Substitutions in a minibinder against a staphylococcal HipB-like protein

A tryptophan on one of the target's helices marked the binding site, which ran from a helical patch of isoleucines and leucines across neighbouring strands and loops. The target was a HipB-like helix-turn-helix protein from Staphylococcus, possibly a single domain of it. All structures and outcomes described here were computed, and none was measured in a laboratory.

Target sequence: MEYINEIIATNLRKIRNQKRMSLDDLSKLTSVSKAVLFQIEKGTTNPTISTLWKIAEGLNIPLSNIIHKRKSVTIVRKDETIPLNDNSNNVKIYSHIPCYRNLEIFDIVLNKDGVLESNGHDIGAEELVFIKVGKVKVTIENEEFILTENEILRFDSNVSHSYENIGSEECIVMIVNHLVSL

Starting binder sequence: SKRRIIIEADVANNRESELKRLNQAVVFARFIFKARDLTVEMTDDEIVITHDDDEMIVRLRRKRR

Here is the predicted structure of the unmutated complex.
Amino acid sequence: MEYINEIIATNLRKIRNQKRMSLDDLSKLTSVSKAVLFQIEKGTTNPTISTLWKIAEGLNIPLSNIIHKRKSVTIVRKDETIPLNDNSNNVKIYSHIPCYRNLEIFDIVLNKDGVLESNGHDIGAEELVFIKVGKVKVTIENEEFILTENEILRFDSNVSHSYENIGSEECIVMIVNHLVSL
Amino acid sequence: SKRRIIIEADVANNRESELKRLNQAVVFARFIFKARDLTVEMTDDEIVITHDDDEMIVRLRRKRR
């Protein structure tokens, strides 16, 4: 879509105005020149990904707040999400809902011998795990749980955990990740 | 412990597709590293995301057109 630059411009203007910042204030906060920020807010330039990351980091907001148009209703169609492929661990990752208010939704495809490992995180984080297809071993610290199709697990995800396909067929696990808002 | 994760990602030759891949990579890195403070660097063919000693490298596969 050729409208991505307008989406970025509109979002950045809105965020800056909500935070009551001048372009000079934003330039100092992000280490991005005023001239560049001005052109981004006019929608007349293609900012680099590095520049967009600097802006998000300086504002301490998710990148999705800058690059996505917010809608009251969103449908994620089956063919719209293209996976990230972790071939060495036999995992495909479909991120369906961009981070919004600390919620994320993934489909994780674990092929034969597939393993996904996650480090511990902040107190208050939680994960809901829905086994859509197959048989999965979920390890939470030192405790193992074997789950099969249509089973649901919810746990406090402030500890290390992993998902392992213990069958011979593909597994599909949907994860709803709820992060702590500080 | 140090983790190095190499991800392959198909990307179309347009701005929207590139930003979508960046956002997916950052979201996934935050999920597996459980970190809010990520360093993100990008070249023409890779997105490199780091937190402490952990590293995720996303190799961008572009289709010929």

The 65-residue binder laid its helix across the site, with its strands contacting the edges. Each mutant carried one substitution in the binder and was compared with the working design, the best sequence up to that point.

D54S shortened a binder strand residue that hydrogen-bonded to target Asn119. The mutant ranked about the same and was not kept. Serine made no steady contact, suggesting that the bond contributed little.

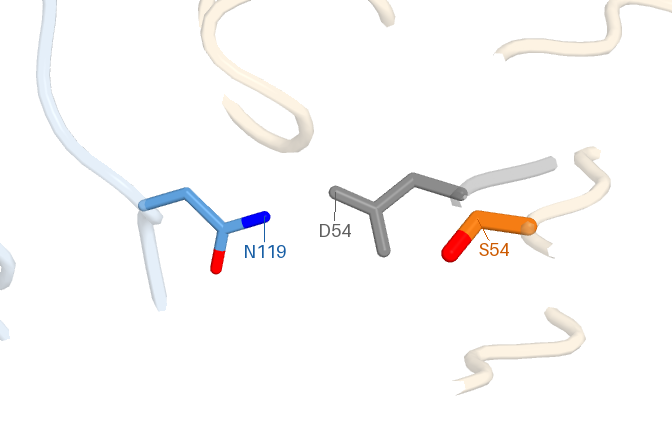
D54S beside target Asn119, with the old side chain in gray, the new one in orange and the target in blue. Only one of the repeated predictions is pictured each time, with dashes for its possible hydrogen bonds; only those that persist from model to model count as bonds in the text.

E8T altered the binder's first strand, where Glu8 paired backbone to backbone with target Asn85. Predicted binding was essentially unchanged, and Glu8 stayed. Threonine preserved the pairing and added a further hydrogen bond to Asn85, to no evident benefit.

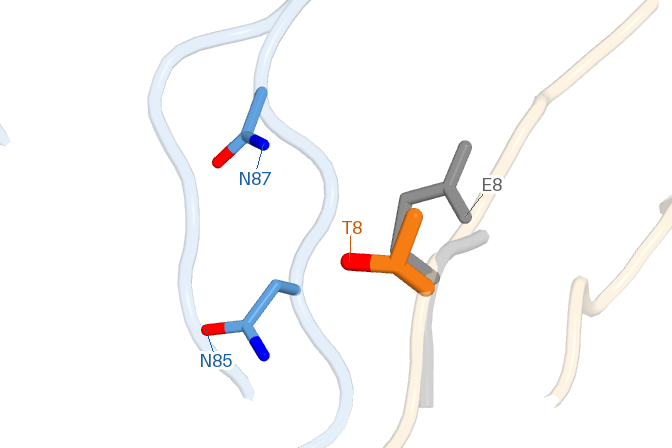
E8T with target Asn85 and Asn87.

I6R placed a charge on the same strand, where Ile6 only grazed target Asn85 and Asp86. The ranking held level, so the substitution was dropped. Arginine remained just as peripheral and formed no salt bridge with the aspartate.

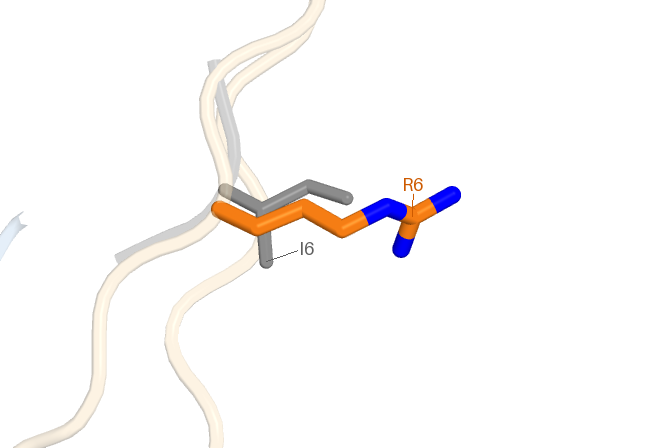
I6R, with no target residue near enough to be drawn.

I32V trimmed a binder helix residue whose backbone hydrogen-bonded to that of target Asn119. It made no appreciable difference to the ranking and was set aside. Valine kept the bond, as expected for a main-chain contact.

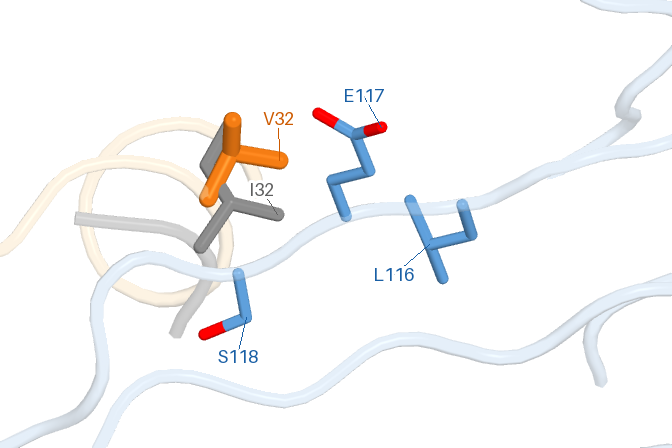
I32V with target Leu116, Glu117 and Ser118.

R15Y replaced a binder helix arginine that lay against target Asn46 and Pro47 and hydrogen-bonded to the Pro47 backbone. The substitution was predicted to strengthen binding, and this mutant became the working design. Tyrosine retained those contacts and also reached target Ile4, while binder Asn23 gained a hydrogen bond to target Ser64. The ring probably suited this edge of the hydrophobic patch better than a flexible, charged chain, covering nonpolar surface while still allowing a hydrogen bond.

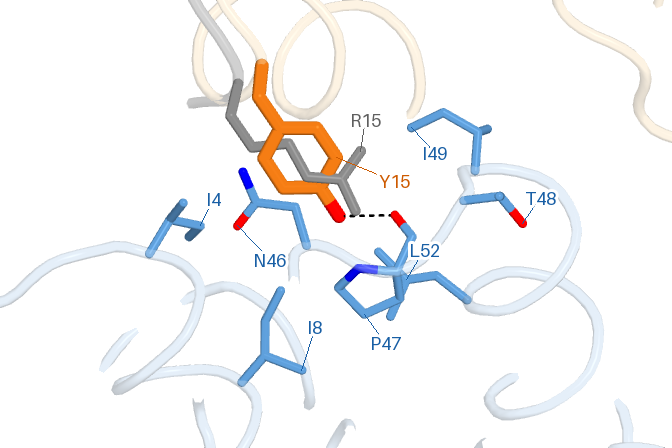
R15Y with target Ile4, Asn46, Pro47 and their neighbours.

E8Q removed the charge from the binder residue paired with target Asn85. The mutant ranked alongside the working design and did not replace it. Like threonine, glutamine kept the pairing and added a hydrogen bond, so the charge appeared unimportant.

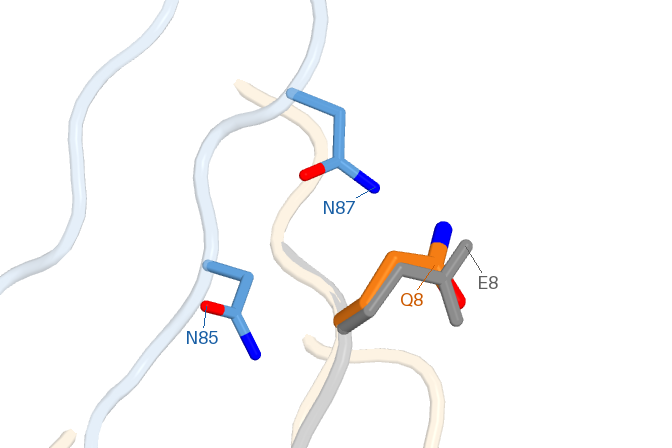
E8Q with target Asn85 and Asn87.

L22F enlarged a binder helix residue that rested on target Ile49 and Leu63. This mutant was predicted to bind more tightly and was carried forward, with Tyr15, as the working design. Phenylalanine held both contacts and extended to target Trp53, probably filling space that leucine had left open beside the indole ring. Farther along the binder, Lys34 gained hydrogen bonds to target Ser118 and His121.

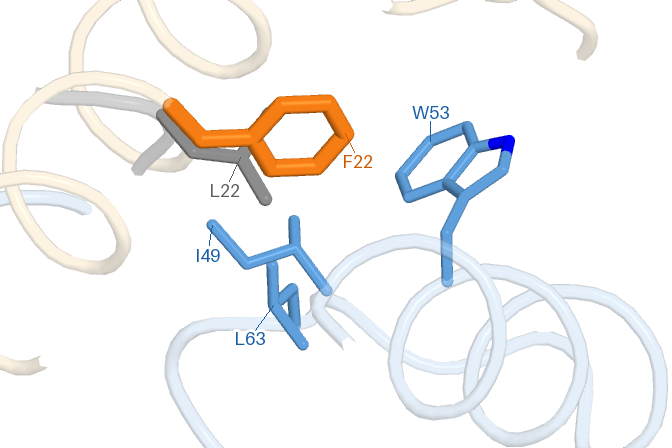
L22F with target Ile49, Trp53 and Leu63.

E8T was then tried in this background, where binder Glu8 still paired with target Asn85. Again the ranking was unmoved and glutamate was retained. Threonine made the same bonds, consistent with a position that worked mainly through its backbone.

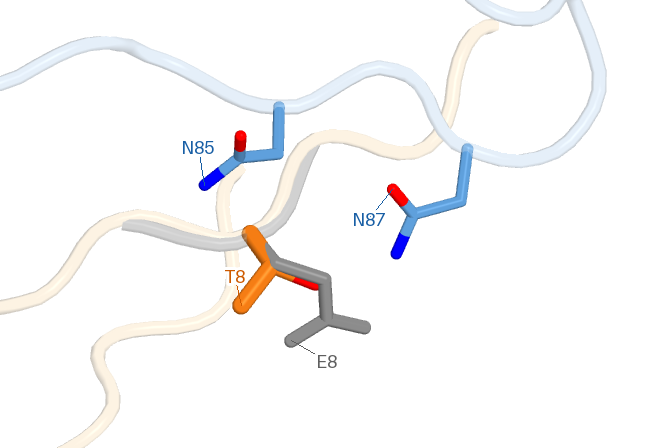
E8T in the updated binder, with target Asn85 and Asn87.

V40P put proline in the binder's second strand, where Val40 touched target Trp53. The mutant ranked about equally and was not adopted. Proline often disrupts strands, but here its nonpolar ring still met the tryptophan and apparently stood in for valine.

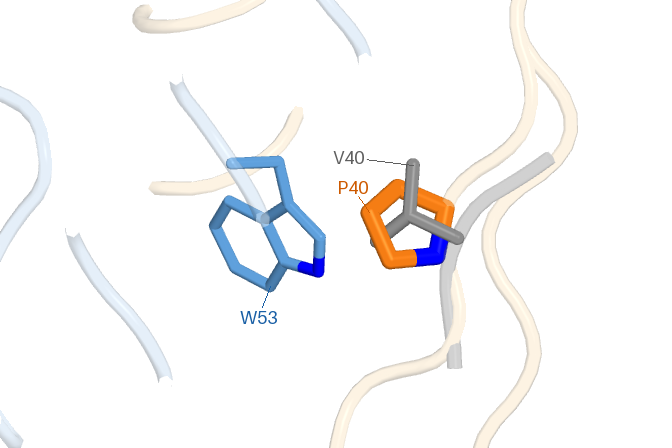
V40P with target Trp53.

N23E lengthened and charged a binder helix residue that contacted target Leu63 and Ile67 and hydrogen-bonded to Ser64. Predicted binding stayed much the same, and asparagine remained. Glutamate kept these contacts, reached target Ile97 and hydrogen-bonded to His68. Hydrogen bonds lost elsewhere, or the cost of partly burying a charge, may have offset the gains.

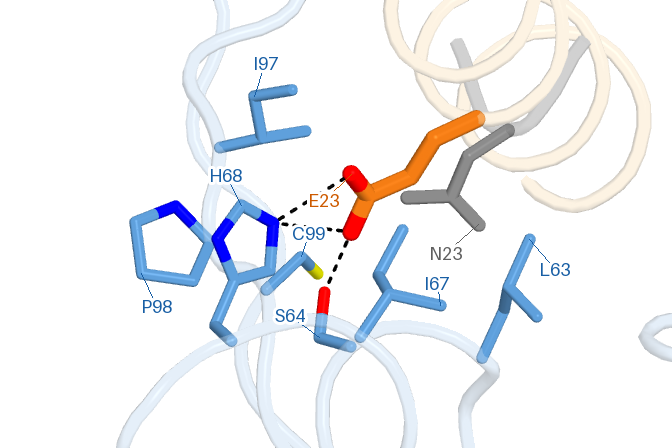
N23E with nearby target residues, including Leu63, Ser64, Ile67, His68 and Ile97.

L19F enlarged the binder helix residue nestled among target Ile4, Ile49, Leu52 and Ile67. The mutant ranked far lower and was rejected. Phenylalanine touched the same residues, so its own contacts did not explain the drop. However, binder Asn23 lost its packing against target Leu63 and Ile67, suggesting that the ring crowded a pocket already filled by leucine and shifted the helix.

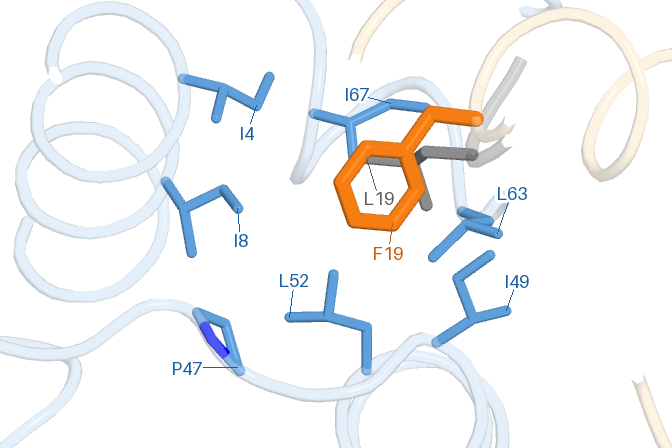
L19F among target residues including Ile4, Ile49, Leu52 and Ile67.

F31I removed a binder helix ring that lay against target Phe106, Glu127, Ile175 and Asn177 and hydrogen-bonded through its backbone to Ser118. The substitution was predicted to weaken binding and was discarded. Isoleucine kept the backbone bond and packed against only Phe106 and Glu104, while binder Ile32 and Lys34 lost hydrogen bonds. The shorter side chain probably could not span this recess in the target's strands.

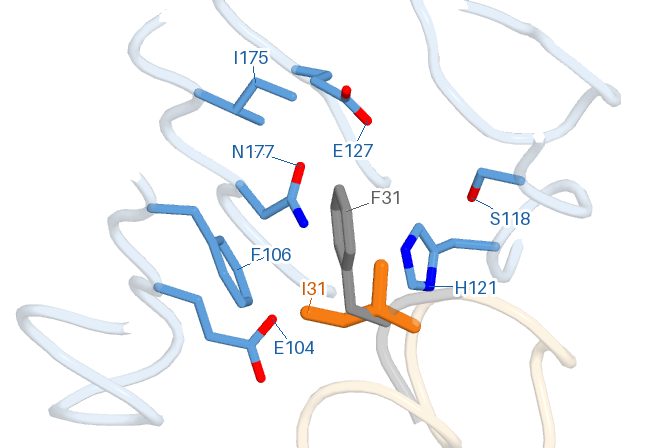
F31I with target residues including Glu104, Phe106, Glu127, Ile175 and Asn177.

R3K exchanged basic residues in the binder's first strand, where arginine lay along target Glu117 and hydrogen-bonded to its backbone and to Asn119. The mutant ranked no differently and was left behind. Lysine kept only the Asn119 bond, so the Glu117 contacts seemed dispensable.

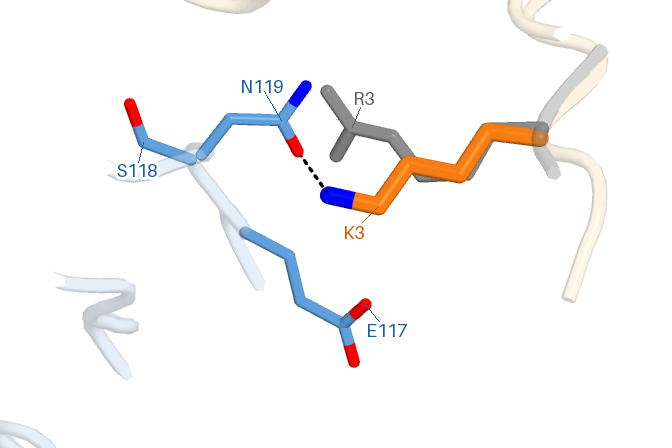
R3K with target Glu117, Ser118 and Asn119.

K34G removed a binder loop side chain that ran along target Asn119, Gly120 and His121. This lysine also hydrogen-bonded to Ser118 and His121 and formed a salt bridge with Glu127. The predicted effect on binding was negligible, and Lys34 was retained. Glycine made only glancing contact. The polar interactions may have barely repaid the cost of displacing water, or a new salt bridge between binder Arg3 and target Glu117 may have compensated.

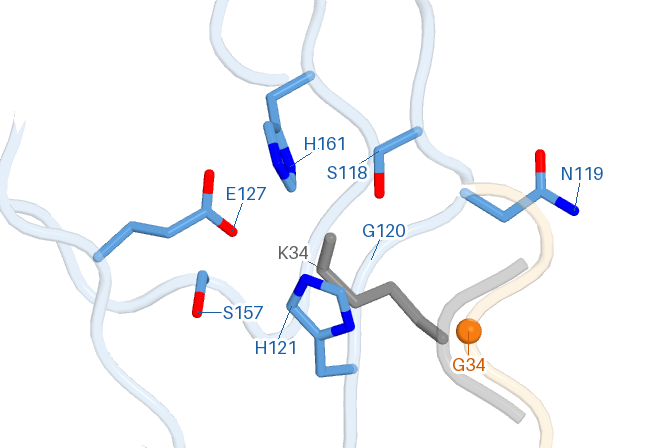
K34G with target Ser118 to His121, Glu127 and nearby residues.

A25S added a hydroxyl to a binder helix residue that brushed target Leu84. The ranking was similar, and the working design stood. Serine was equally marginal, probably too far out to matter.

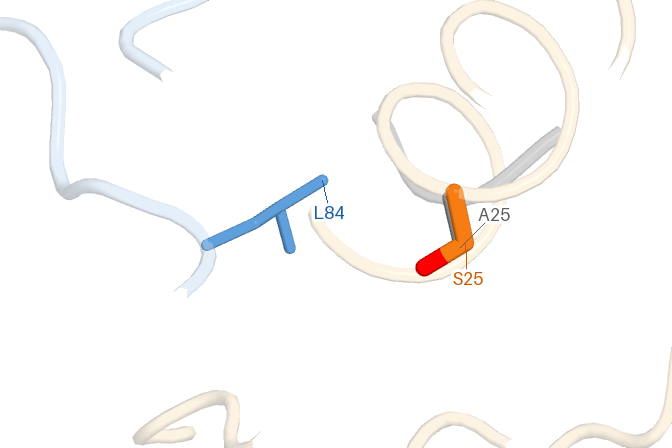
A25S with target Leu84.

A35V enlarged a binder loop residue in faint contact with target Ile123. This mutant also ranked level and was not pursued. Valine found no steady partner, so the added bulk apparently went unused.

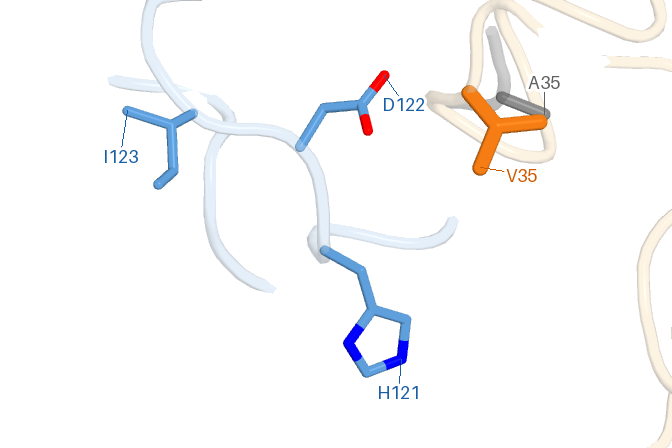
A35V with target His121, Asp122 and Ile123.

F22I put a β-branched side chain where binder Phe22 spanned target Ile49, Trp53 and Leu63. The mutant was predicted to bind more weakly, and phenylalanine was kept. Isoleucine reached only Ile49. Together with the leucine result, this suggested that reach across the patch mattered more than hydrophobicity alone.

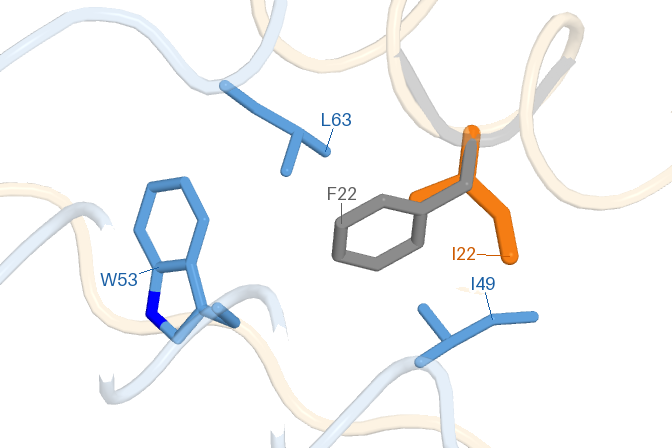
F22I with target Ile49, Trp53 and Leu63.

S1I changed the binder's N-terminal serine, which had no stable contact with the target. The ranking was unaffected and serine stayed. Isoleucine likewise found nothing to hold, as might be expected at a loose chain end.

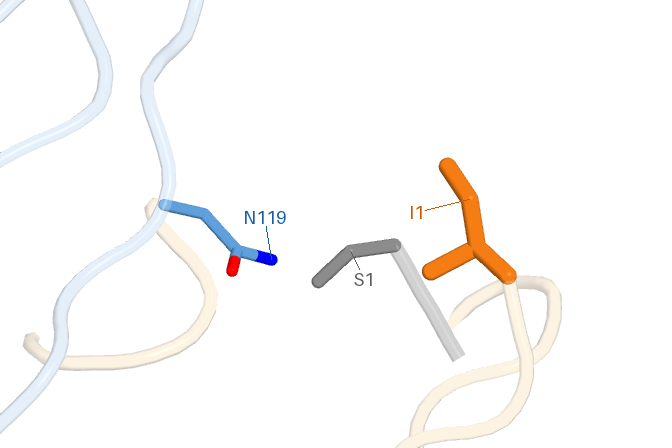
S1I with target Asn119.

The best design overall carried R15Y and L22F. It ranked far higher than the starting design, and its interface was predicted with confidence.

Final binder sequence: SKRRIIIEADVANNYESELKRFNQAVVFARFIFKARDLTVEMTDDEIVITHDDDEMIVRLRRKRR

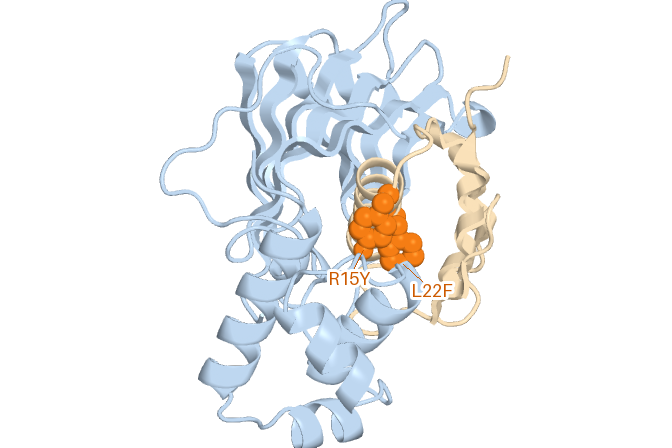
The final complex, with the target in pale blue, the binder in pale orange and the side chains that differ from the start as orange spheres.

The predictions favored a binder helix with nonpolar side chains sized to each part of the site. At binder position 15 they favored tyrosine, which covered target Ile4 and Pro47 while keeping a hydrogen bond. Position 19 preferred leucine in the pocket formed by target Ile4, Ile49, Leu52 and Ile67. Positions 22 and 31 preferred phenylalanine, the former bridging target Ile49, Trp53 and Leu63, and the latter spanning target Phe106, Glu127, Ile175 and Asn177. Binder Val26, Val27, Phe28 and Met42 supplied further packing, although their importance was not tested.

Backbone hydrogen bonds from binder positions 8 and 32 to target Asn85 and Asn119 survived the side-chain changes tried there, and adding or removing polar contacts around the rim made little difference to predicted binding. The predictions argued against a bulky ring at position 19 and against shorter, β-branched side chains at positions 22 and 31.